# Nanobody mutations at the interface with a bacterial endonuclease

The target was a bacterial endonuclease, or possibly one domain of it.

Target sequence: MFYVYVLQSLKNGRLYTGSTNNLERRLSEHNAGQSKYTKHTAPFELVYKEVYNTRVDAFKREMFLKTGKGRDEIKKLLQAAVIQW

Starting nanobody, numbered sequentially along the chain: QVQLVESGGGLVQPGGSLRLSCAASGSIPGILLMGWYRQAPGEQRESVASMLSDGDTNYADSVKGRFTISRDNAKNTVALQMNSLKPEDTAVYYCHARAWASGQFYHYWGQGTQVTVSS

Predicted complex (target, then binder):
Amino acid sequence: MFYVYVLQSLKNGRLYTGSTNNLERRLSEHNAGQSKYTKHTAPFELVYKEVYNTRVDAFKREMFLKTGKGRDEIKKLLQAAVIQW
Amino acid sequence: QVQLVESGGGLVQPGGSLRLSCAASGSIPGILLMGWYRQAPGEQRESVASMLSDGDTNYADSVKGRFTISRDNAKNTVALQMNSLKPEDTAVYYCHARAWASGQFYHYWGQGTQVTVSS
Repeated sequence: MFYVYVLQSLKNGRLYTGSTNNLERRLSEHNAGQSKYTKHTAPFELVYKEVYNTRVDAFKREMFLKTGKGRDEIKKLLQAAVIQW
Repeated sequence: QVQLVESGGGLVQPGGSLRLSCAASGSIPGILLMGWYRQAPGEQRESVASMLSDGDTNYADSVKGRFTISRDNAKNTVALQMNSLKPEDTAVYYCHARAWASGQFYHYWGQGTQVTVSS
């Protein structure tokens, strides 16, 4: 299984989008400062994810979500993912 | 304002168990995740366990296999079962929720409950 994920930095509030075949390991890597682009903005919380059967589909989705239209889509995805407690 | 309230902390011997529980004082309409953080004296607050709105969970490496997060939607609570407790688990444990509402992120924090693991 492949994941497309959105993290929020607890340090600066910004969103980071990525894809991986191991979500738990990737989040641990980001929080340990082992990613070039997120090293200085740890720690992170995972706020959204999607599951794909193939790496190619996950990568295409990640690339779309990193565009301007993709950033607008993330807001819609977050709204659709919420539940009421 | 809605508040998160923790319960279940206390003093326990190494190898023992505790169950923490967290309830909201009212409805939180935009929950993306709920979870637990902890802070020991002189340390930064760290994530322990979290659950996304779809039920998927994440754990700190130091607690995997010993701690289990769960959610009871009928009671609007989230719990942390802590087994095989070690002195290094001693900390104040905070319930946490992340919400998305009206185009913005919101954070909710409980007041904390002390967990002490000592002989």

All structures and binding outcomes reported here were computed, and none was measured.

## The target helix and the CDR1 contacts

Round 1 gave the binder threonine in place of Asn58 and tyrosine in place of Trp100. In CDR2, Asn58 had only grazed target Glu24 and Leu46, while Trp100 in CDR3 had rested on target Lys75, Leu78, Gln79 and Val82. The variant ranked better and became the parent sequence. Thr58 packed against Glu24, and Tyr100 kept the helix residues Leu78 and Gln79. A smaller aromatic ring apparently sufficed there, although either mutation could have supplied the gain.

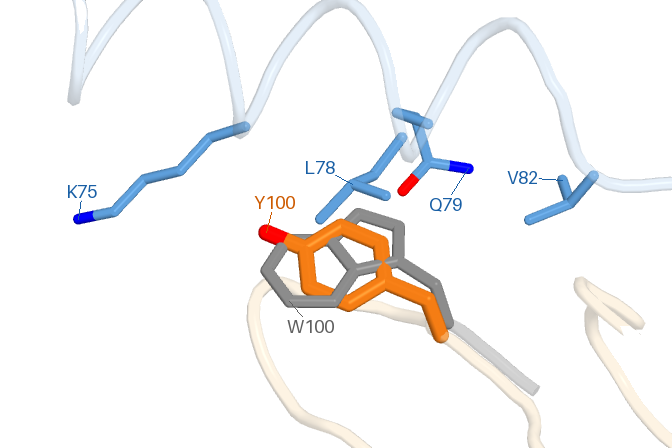
Tyrosine in place of Trp100 beside target Lys75, Leu78, Gln79 and Val82, with the old side chain gray, the new one orange and target residues blue. Throughout, dashed lines are the polar contacts of just the one model drawn; only those that persist from model to model count as bonds in the text.

Round 2 tested leucine in place of Ile31 and phenylalanine in place of Leu52. Ile31 in CDR1 had shared a backbone hydrogen bond with target Ile83 and packed on Ile83 and Trp85; Leu52 in CDR2 had lain across target Leu46, Val47 and Lys49. Predicted affinity was far lower, and no reliable complex emerged. Both substitutions were hydrophobic, suggesting that shape mattered at one or both sites.

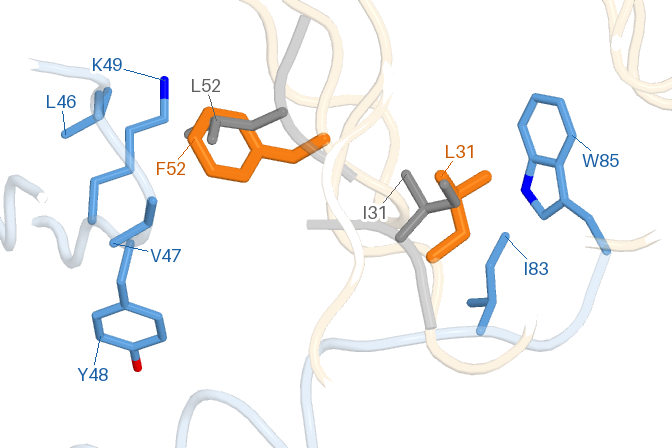
Leucine in place of Ile31 and phenylalanine in place of Leu52, with target Leu46 to Lys49, Ile83 and Trp85.

Round 3 placed valine in place of Ile31, the partner of target Ile83 and Trp85, and glutamine in place of Met34, which had contacted Trp85 in the starting design. This pair ranked far worse, with no dependable binding geometry. A shorter side chain and a more polar one may have left the target's tryptophan poorly enclosed.

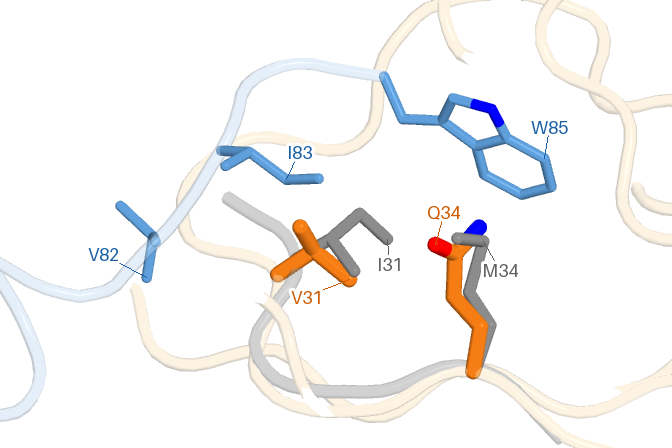
Valine in place of Ile31 and glutamine in place of Met34, overlaid on the parent pose near target Val82, Ile83 and Trp85.

In round 4, tryptophan in place of Met34, the neighbor of target Trp85, accompanied tyrosine in place of Thr57, which had scarcely reached target Glu24. The design ranked far worse and could not be placed with confidence. Position 34 usually faces the nanobody core, so a different side chain there may have disturbed the support for CDR1.

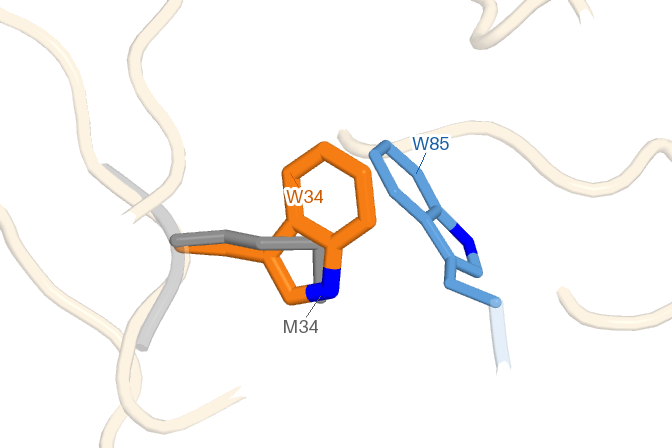
Tryptophan in place of Met34, overlaid on the parent pose beside target Trp85.

Round 5 combined threonine in place of Tyr59 with leucine in place of Phe105. The backbone of Tyr59 had hydrogen-bonded to target Glu24, and Phe105 in CDR3 had covered target Gln8, Leu15 and Leu78. Predicted affinity was much lower. The pose was too uncertain to show which lost ring mattered, and the round 1 design remained the parent sequence.

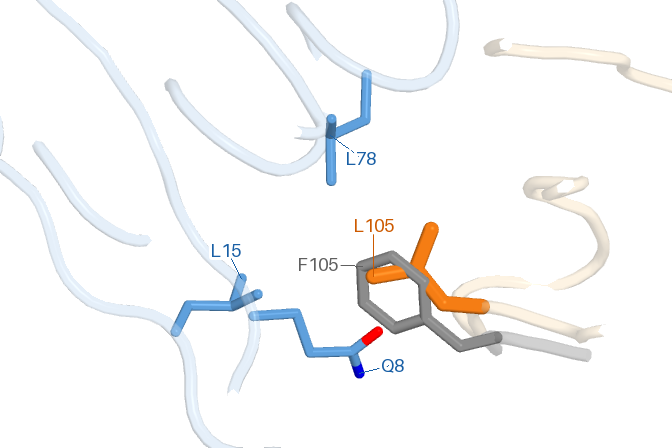
Leucine in place of Phe105, with target Gln8, Leu15 and Leu78.

## The target's strands and their surroundings

Round 6 introduced valine in place of Leu32 and threonine in place of Arg98. Leu32 in CDR1 had packed on target Leu78 and Val82; Arg98 in CDR3 had formed a hydrogen bond to target Gln8 and a salt bridge with Glu45. The ranking was essentially unchanged, and the parent sequence was kept. Val32 retained only Val82, and binder Asp54 lost its salt bridge with target Lys49. Thr98 hydrogen-bonded to Glu45 while binder His107 took over Gln8, suggesting that neutral hydrogen bonds could stand in for the arginine.

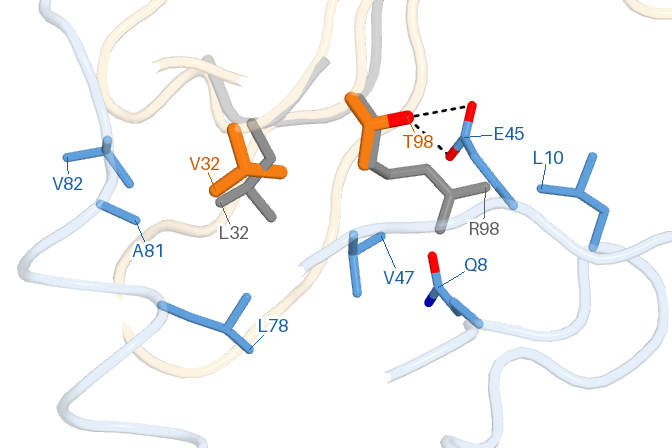
Valine in place of Leu32 and threonine in place of Arg98, with target Gln8, Glu45, Val47, Leu78 and Val82.

Round 7 used glutamine in place of Asp54 and asparagine in place of Arg98. Asp54 in CDR2 had been salt-bridged to target Lys49, and Arg98 had engaged target Gln8 and Glu45. The variant ranked far better and was carried forward. Gln54 packed on target Tyr48 and Lys49 and hydrogen-bonded to the Lys49 backbone. Asn98 hydrogen-bonded to both Gln8 and Glu45, and binder His107 again reached Gln8. Exposed salt bridges often contribute little because water competes for the charges, so well-placed amides may have suited these strands better. The two contributions could not be separated.

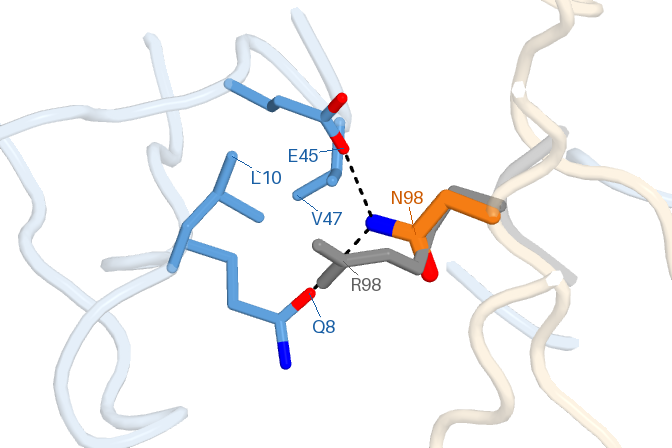
Asparagine in place of Arg98, with target Gln8, Leu10, Glu45 and Val47.

Round 8 restored asparagine in place of Thr58, which by then only brushed target Glu24, and added leucine in place of Tyr100, which had rested on target Leu78 and Gln79. It ranked worse than the parent sequence. Leu100 touched the same helix residues and Asn58 packed on target Leu46, but binder Asp56 lost its salt bridge with target Lys49. That loss, or the absence of a flat ring against the helix, may have been responsible.

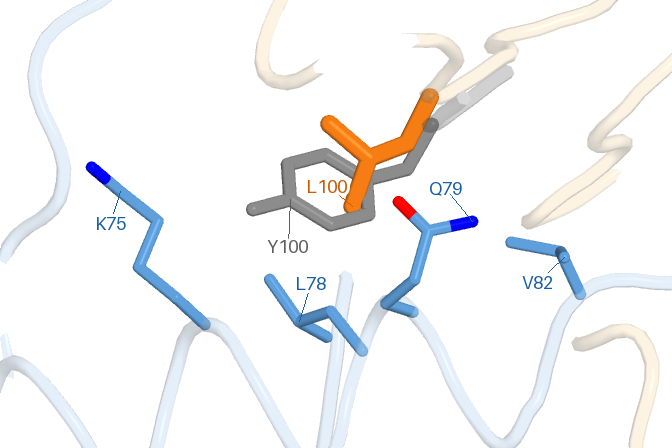
Leucine in place of Tyr100, with target Lys75, Leu78, Gln79 and Val82.

## The hydrophobic patch around target Leu78 and Val82

Round 9 brought phenylalanine in place of Leu32 and glutamine in place of Leu33. Leu32 had sat among target Val47, Leu78 and Val82, and Leu33 had leaned on target Glu45. Predicted affinity was far lower. Phe32 added target Ala81 to its contacts, and Gln33 hydrogen-bonded to Glu45 and the backbone of target Leu46, but binder Asn98 lost its own bond to Glu45. The ring may have crowded the patch, or the glutamine may have displaced a useful interaction.

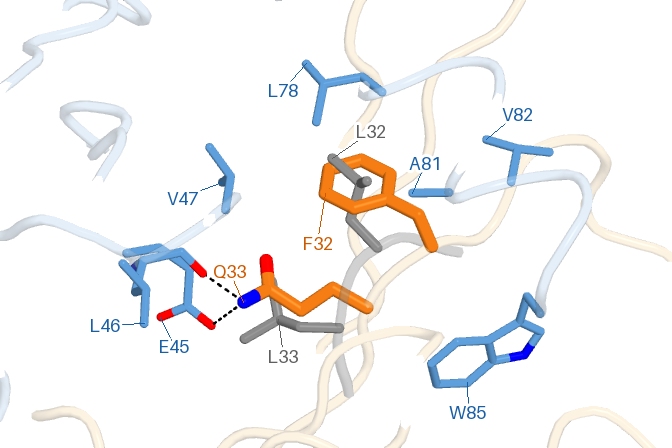
Phenylalanine in place of Leu32 and glutamine in place of Leu33, with target Glu45 to Val47, Leu78, Ala81 and Val82.

Round 10 paired phenylalanine in place of Leu32, on that same patch, with alanine in place of Gly30, a CDR1 residue marginally in contact with target Val82. The result ranked far worse. Ala30 gained nothing, and Phe32 reached target Ala81 but lost Leu78. A second large drop with Phe32 suggested a poor fit for the ring, although it was never tested alone.

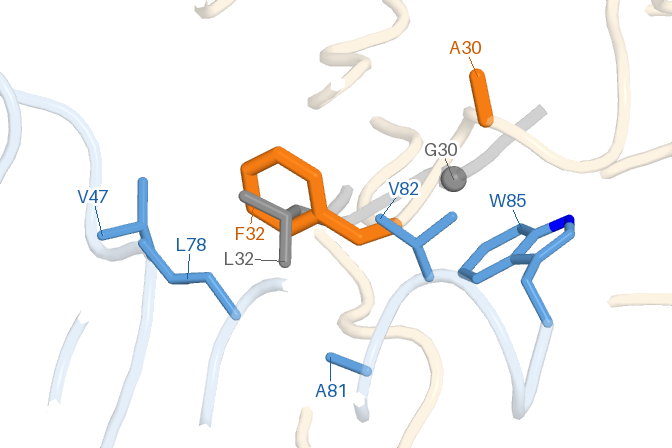
Phenylalanine in place of Leu32 and alanine in place of Gly30, with target Val47, Leu78, Ala81 and Val82.

Round 11 examined leucine in place of Met51 and leucine in place of Phe105. Met51 in CDR2 had touched target Trp85, and Phe105 had spanned target Gln8, Leu15 and Leu78. Predicted affinity stayed about level, so the round 7 design remained the parent sequence. Leu51 had no consistent partner and Leu105 kept only Gln8, while binder Leu4 and Ala24 now packed on Trp85, perhaps compensating. The drop in round 5 therefore seemed to involve the mutation at 59 or the earlier parent sequence.

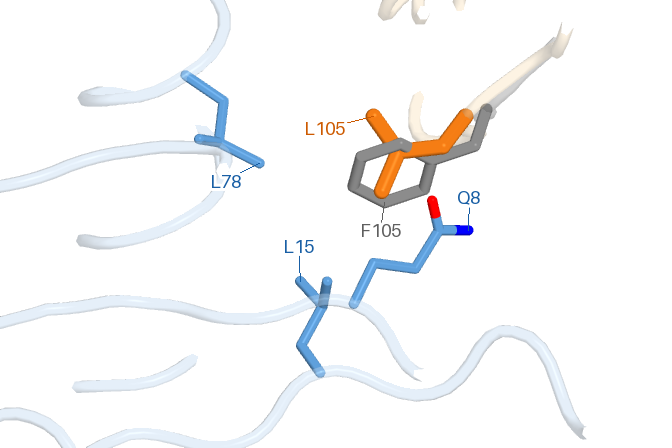
Leucine in place of Phe105, shown against target Gln8, Leu15 and Leu78.

Round 12 carried methionine in place of Leu32 and phenylalanine in place of Ser53. Leu32 had contacted target Val47, Leu78 and Val82; Ser53 in CDR2 had hydrogen-bonded to the backbone of target Ala81 and touched Trp85. The variant ranked far worse. Met32 lost Val82, and Phe53 packed on target Tyr48 and Ala81 without the hydrogen bond. Added bulk probably could not replace the serine hydroxyl, and the flexible methionine may have fitted less snugly.

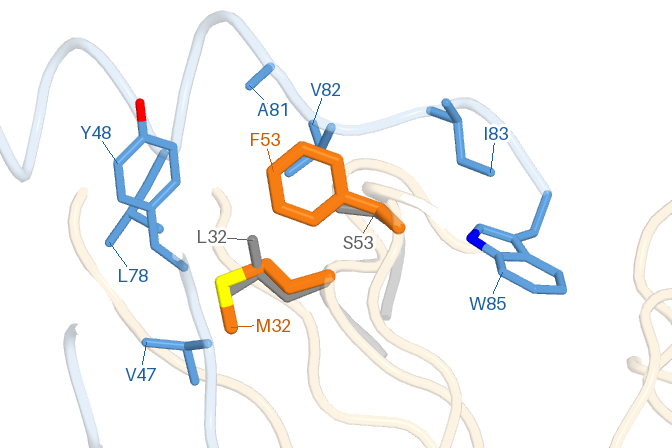
Methionine in place of Leu32 and phenylalanine in place of Ser53, with target Val47, Tyr48, Leu78, Ala81 and Val82.

In round 13, methionine in place of Leu32 came with phenylalanine in place of Gly30. Both original residues had bordered target Val82, with Leu32 also covering Val47 and Leu78. Predicted affinity was again much lower. Met32 held only Val47, and Phe30 merely skimmed target Val82 and Ile83. The loop may have shifted off the patch, since glycine permits backbone angles that strain other residues.

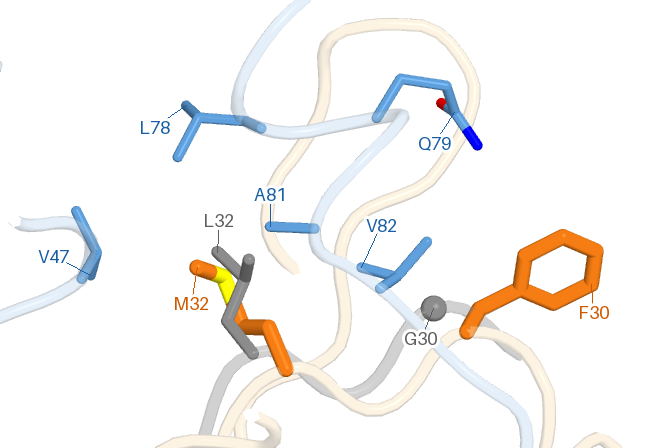
Methionine in place of Leu32 and phenylalanine in place of Gly30, with target Val47, Leu78, Ala81 and Val82.

Round 14 tested isoleucine in place of Gly30, at the edge of target Val82, and asparagine in place of Phe105, which had covered target Gln8, Leu15 and Leu78. The design ranked far worse and yielded no trustworthy pose. Strain in CDR1 and a polar group facing the target's leucines were both plausible causes.

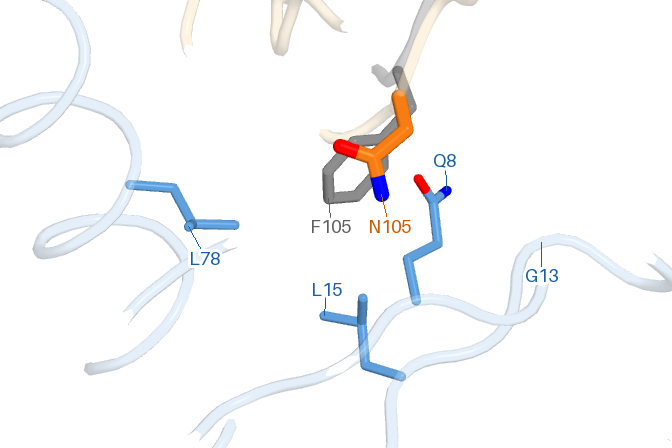
Asparagine in place of Phe105, overlaid on the parent pose near target Gln8, Gly13, Leu15 and Leu78.

## Target Glu45 and the surrounding binder loops

Round 15 made two CDR3 mutations, lysine in place of His96 and glycine in place of Ala101. His96 had packed against and hydrogen-bonded to target Glu45, whereas Ala101 had no lasting target contact. Predicted affinity was higher, and this variant became the parent sequence. Lys96 formed a salt bridge with Glu45, Gly101 lightly touched target Gln79, and binder Tyr37 lost contact with target Leu10. Lysine likely supplied a charge partner that Glu45 had lacked since round 7, though the glycine may also have eased the CDR3 turn.

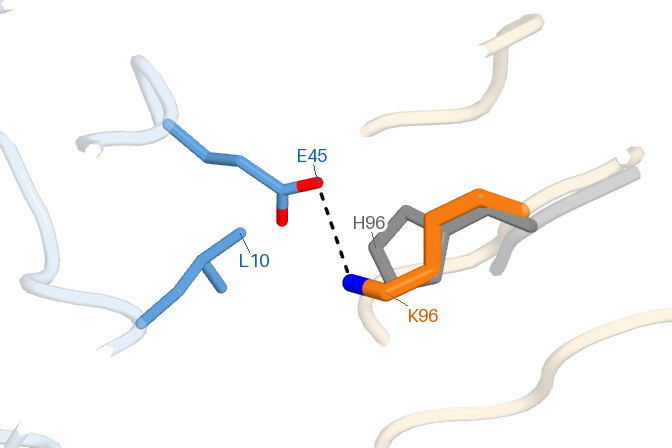
Lysine in place of His96, with target Leu10 and Glu45.

Round 16 introduced glycine in place of Leu33, which had packed on target Glu45, and aspartate in place of Tyr100, which had lain on target Leu78 and Gln79. It ranked far worse, and the modelled complex was unreliable. Glycine removed a packing side chain, and a carboxylate was probably a poor neighbor for Leu78.

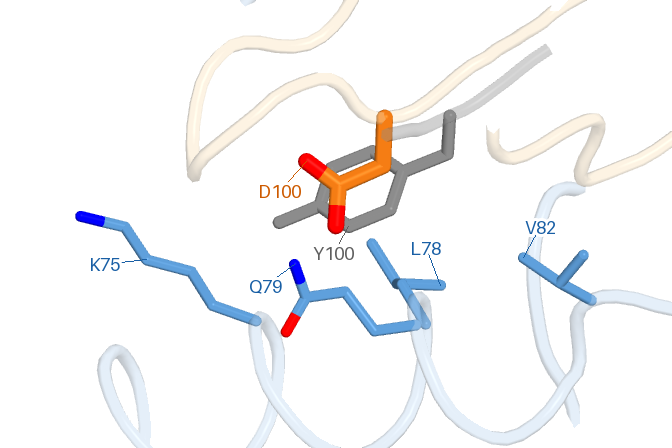
Aspartate in place of Tyr100, with target Lys75, Leu78, Gln79 and Val82.

Round 17 combined phenylalanine in place of Gly30 with valine in place of Ser53. Gly30 had grazed target Val82 and Ile83, and Ser53 had bonded to the target Ala81 backbone and packed on Ile83. Predicted affinity was far lower, with no well-defined pose. Valine could not supply the serine's hydrogen bond, and the ring at 30 may again have distorted CDR1.

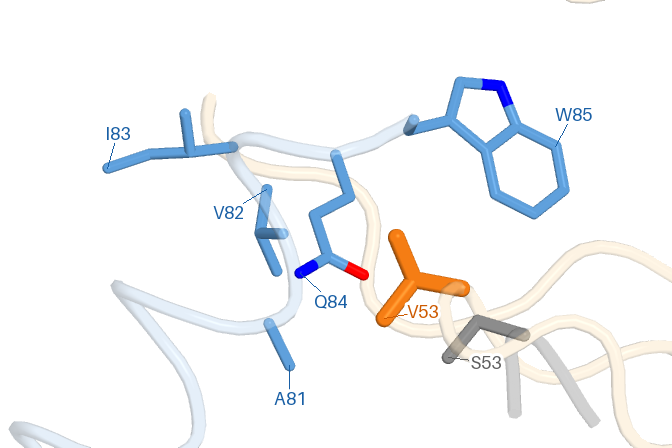
Valine in place of Ser53, with target Ala81 to Trp85.

Round 18 used asparagine in place of Ile28, a CDR1 contact of target Trp85, and isoleucine in place of Tyr100, the partner of target Leu78 and Gln79. The variant ranked far worse. Ile100 kept both helix contacts, but Asn28 made no stable contact. Binder Leu33 moved from target Glu45 to Val47, and binder Tyr59 lost its backbone bond to target Glu24. Losing hydrophobic cover for Trp85, or the ring at 100, may have unsettled the wider interface.

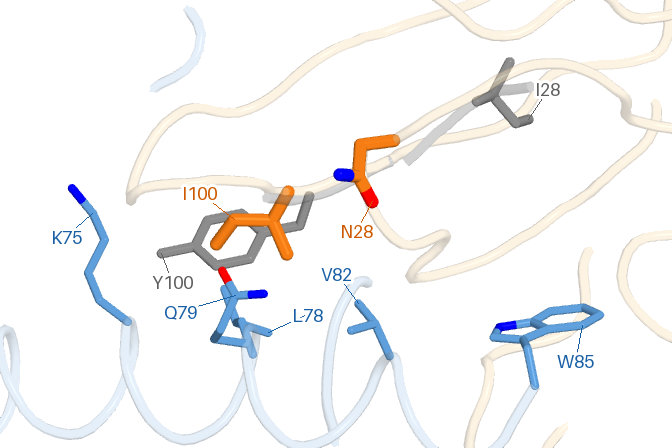
Isoleucine in place of Tyr100 and asparagine in place of Ile28, with target Leu78, Gln79, Val82 and Trp85.

Round 19 tested tryptophan in place of Gly30, beside target Val82 and Ile83, and asparagine in place of Tyr100, on target Leu78 and Gln79. Predicted affinity was far lower, and the binder's placement was uncertain. Either a constrained CDR1 or reduced cover of the helix could have accounted for this.

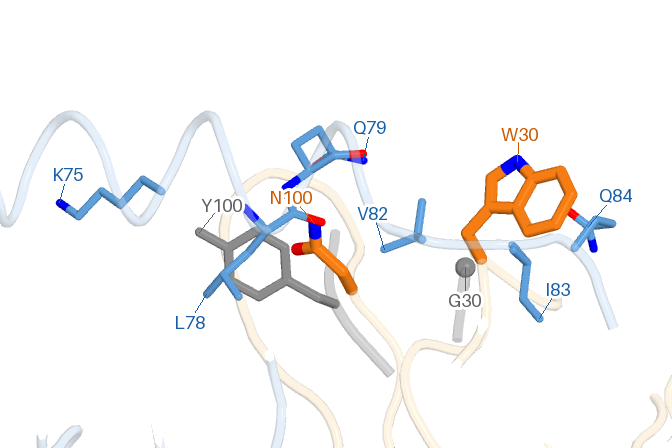
Tryptophan in place of Gly30 and asparagine in place of Tyr100, overlaid on the parent pose near target Leu78, Gln79, Val82 and Ile83.

## The complete interface

The round 15 design was best overall. It ranked far better than the starting nanobody, had a confidently predicted interface, and carried Gln54, Thr58, Lys96, Asn98, Tyr100 and Gly101.

Final sequence: QVQLVESGGGLVQPGGSLRLSCAASGSIPGILLMGWYRQAPGEQRESVASMLSQGDTTYADSVKGRFTISRDNAKNTVALQMNSLKPEDTAVYYCKANAYGSGQFYHYWGQGTQVTVSS

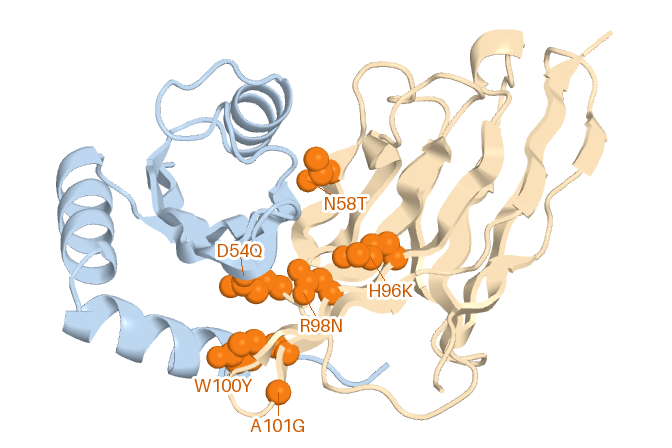
The final complex, with the target pale blue, the binder pale orange and side chains that differ from the start as orange spheres.

Because mutations came in pairs, preferences at single positions remained inferences. Along the target's strands, the predictions favored well-placed polar groups: binder Lys96 as the charge partner of Glu45, Asn98 bonding to Gln8 and Glu45, and Gln54 reaching the backbone of Lys49, whose charge was met by binder Asp56.

On the target's hydrophobic surface, they favored binder Leu32 against Val47, Leu78 and Val82, and a tyrosine ring at 100 against Leu78 and Gln79. Binder Phe105 covered target Leu15 and Leu78, though leucine was tolerated there in one pairing. The target's tail was held by binder Ile28 and Ile31 around Trp85, the backbone bond from Ile31 to target Ile83, and the small Ser53 bonding to target Ala81.

The predictions disfavored designs with any tested replacement of binder Gly30, Ile31, Leu33, Met34 or Ser53, with phenylalanine or methionine at 32, or with a nonaromatic residue at 100. Extra bulk and new contacts did not by themselves raise predicted affinity.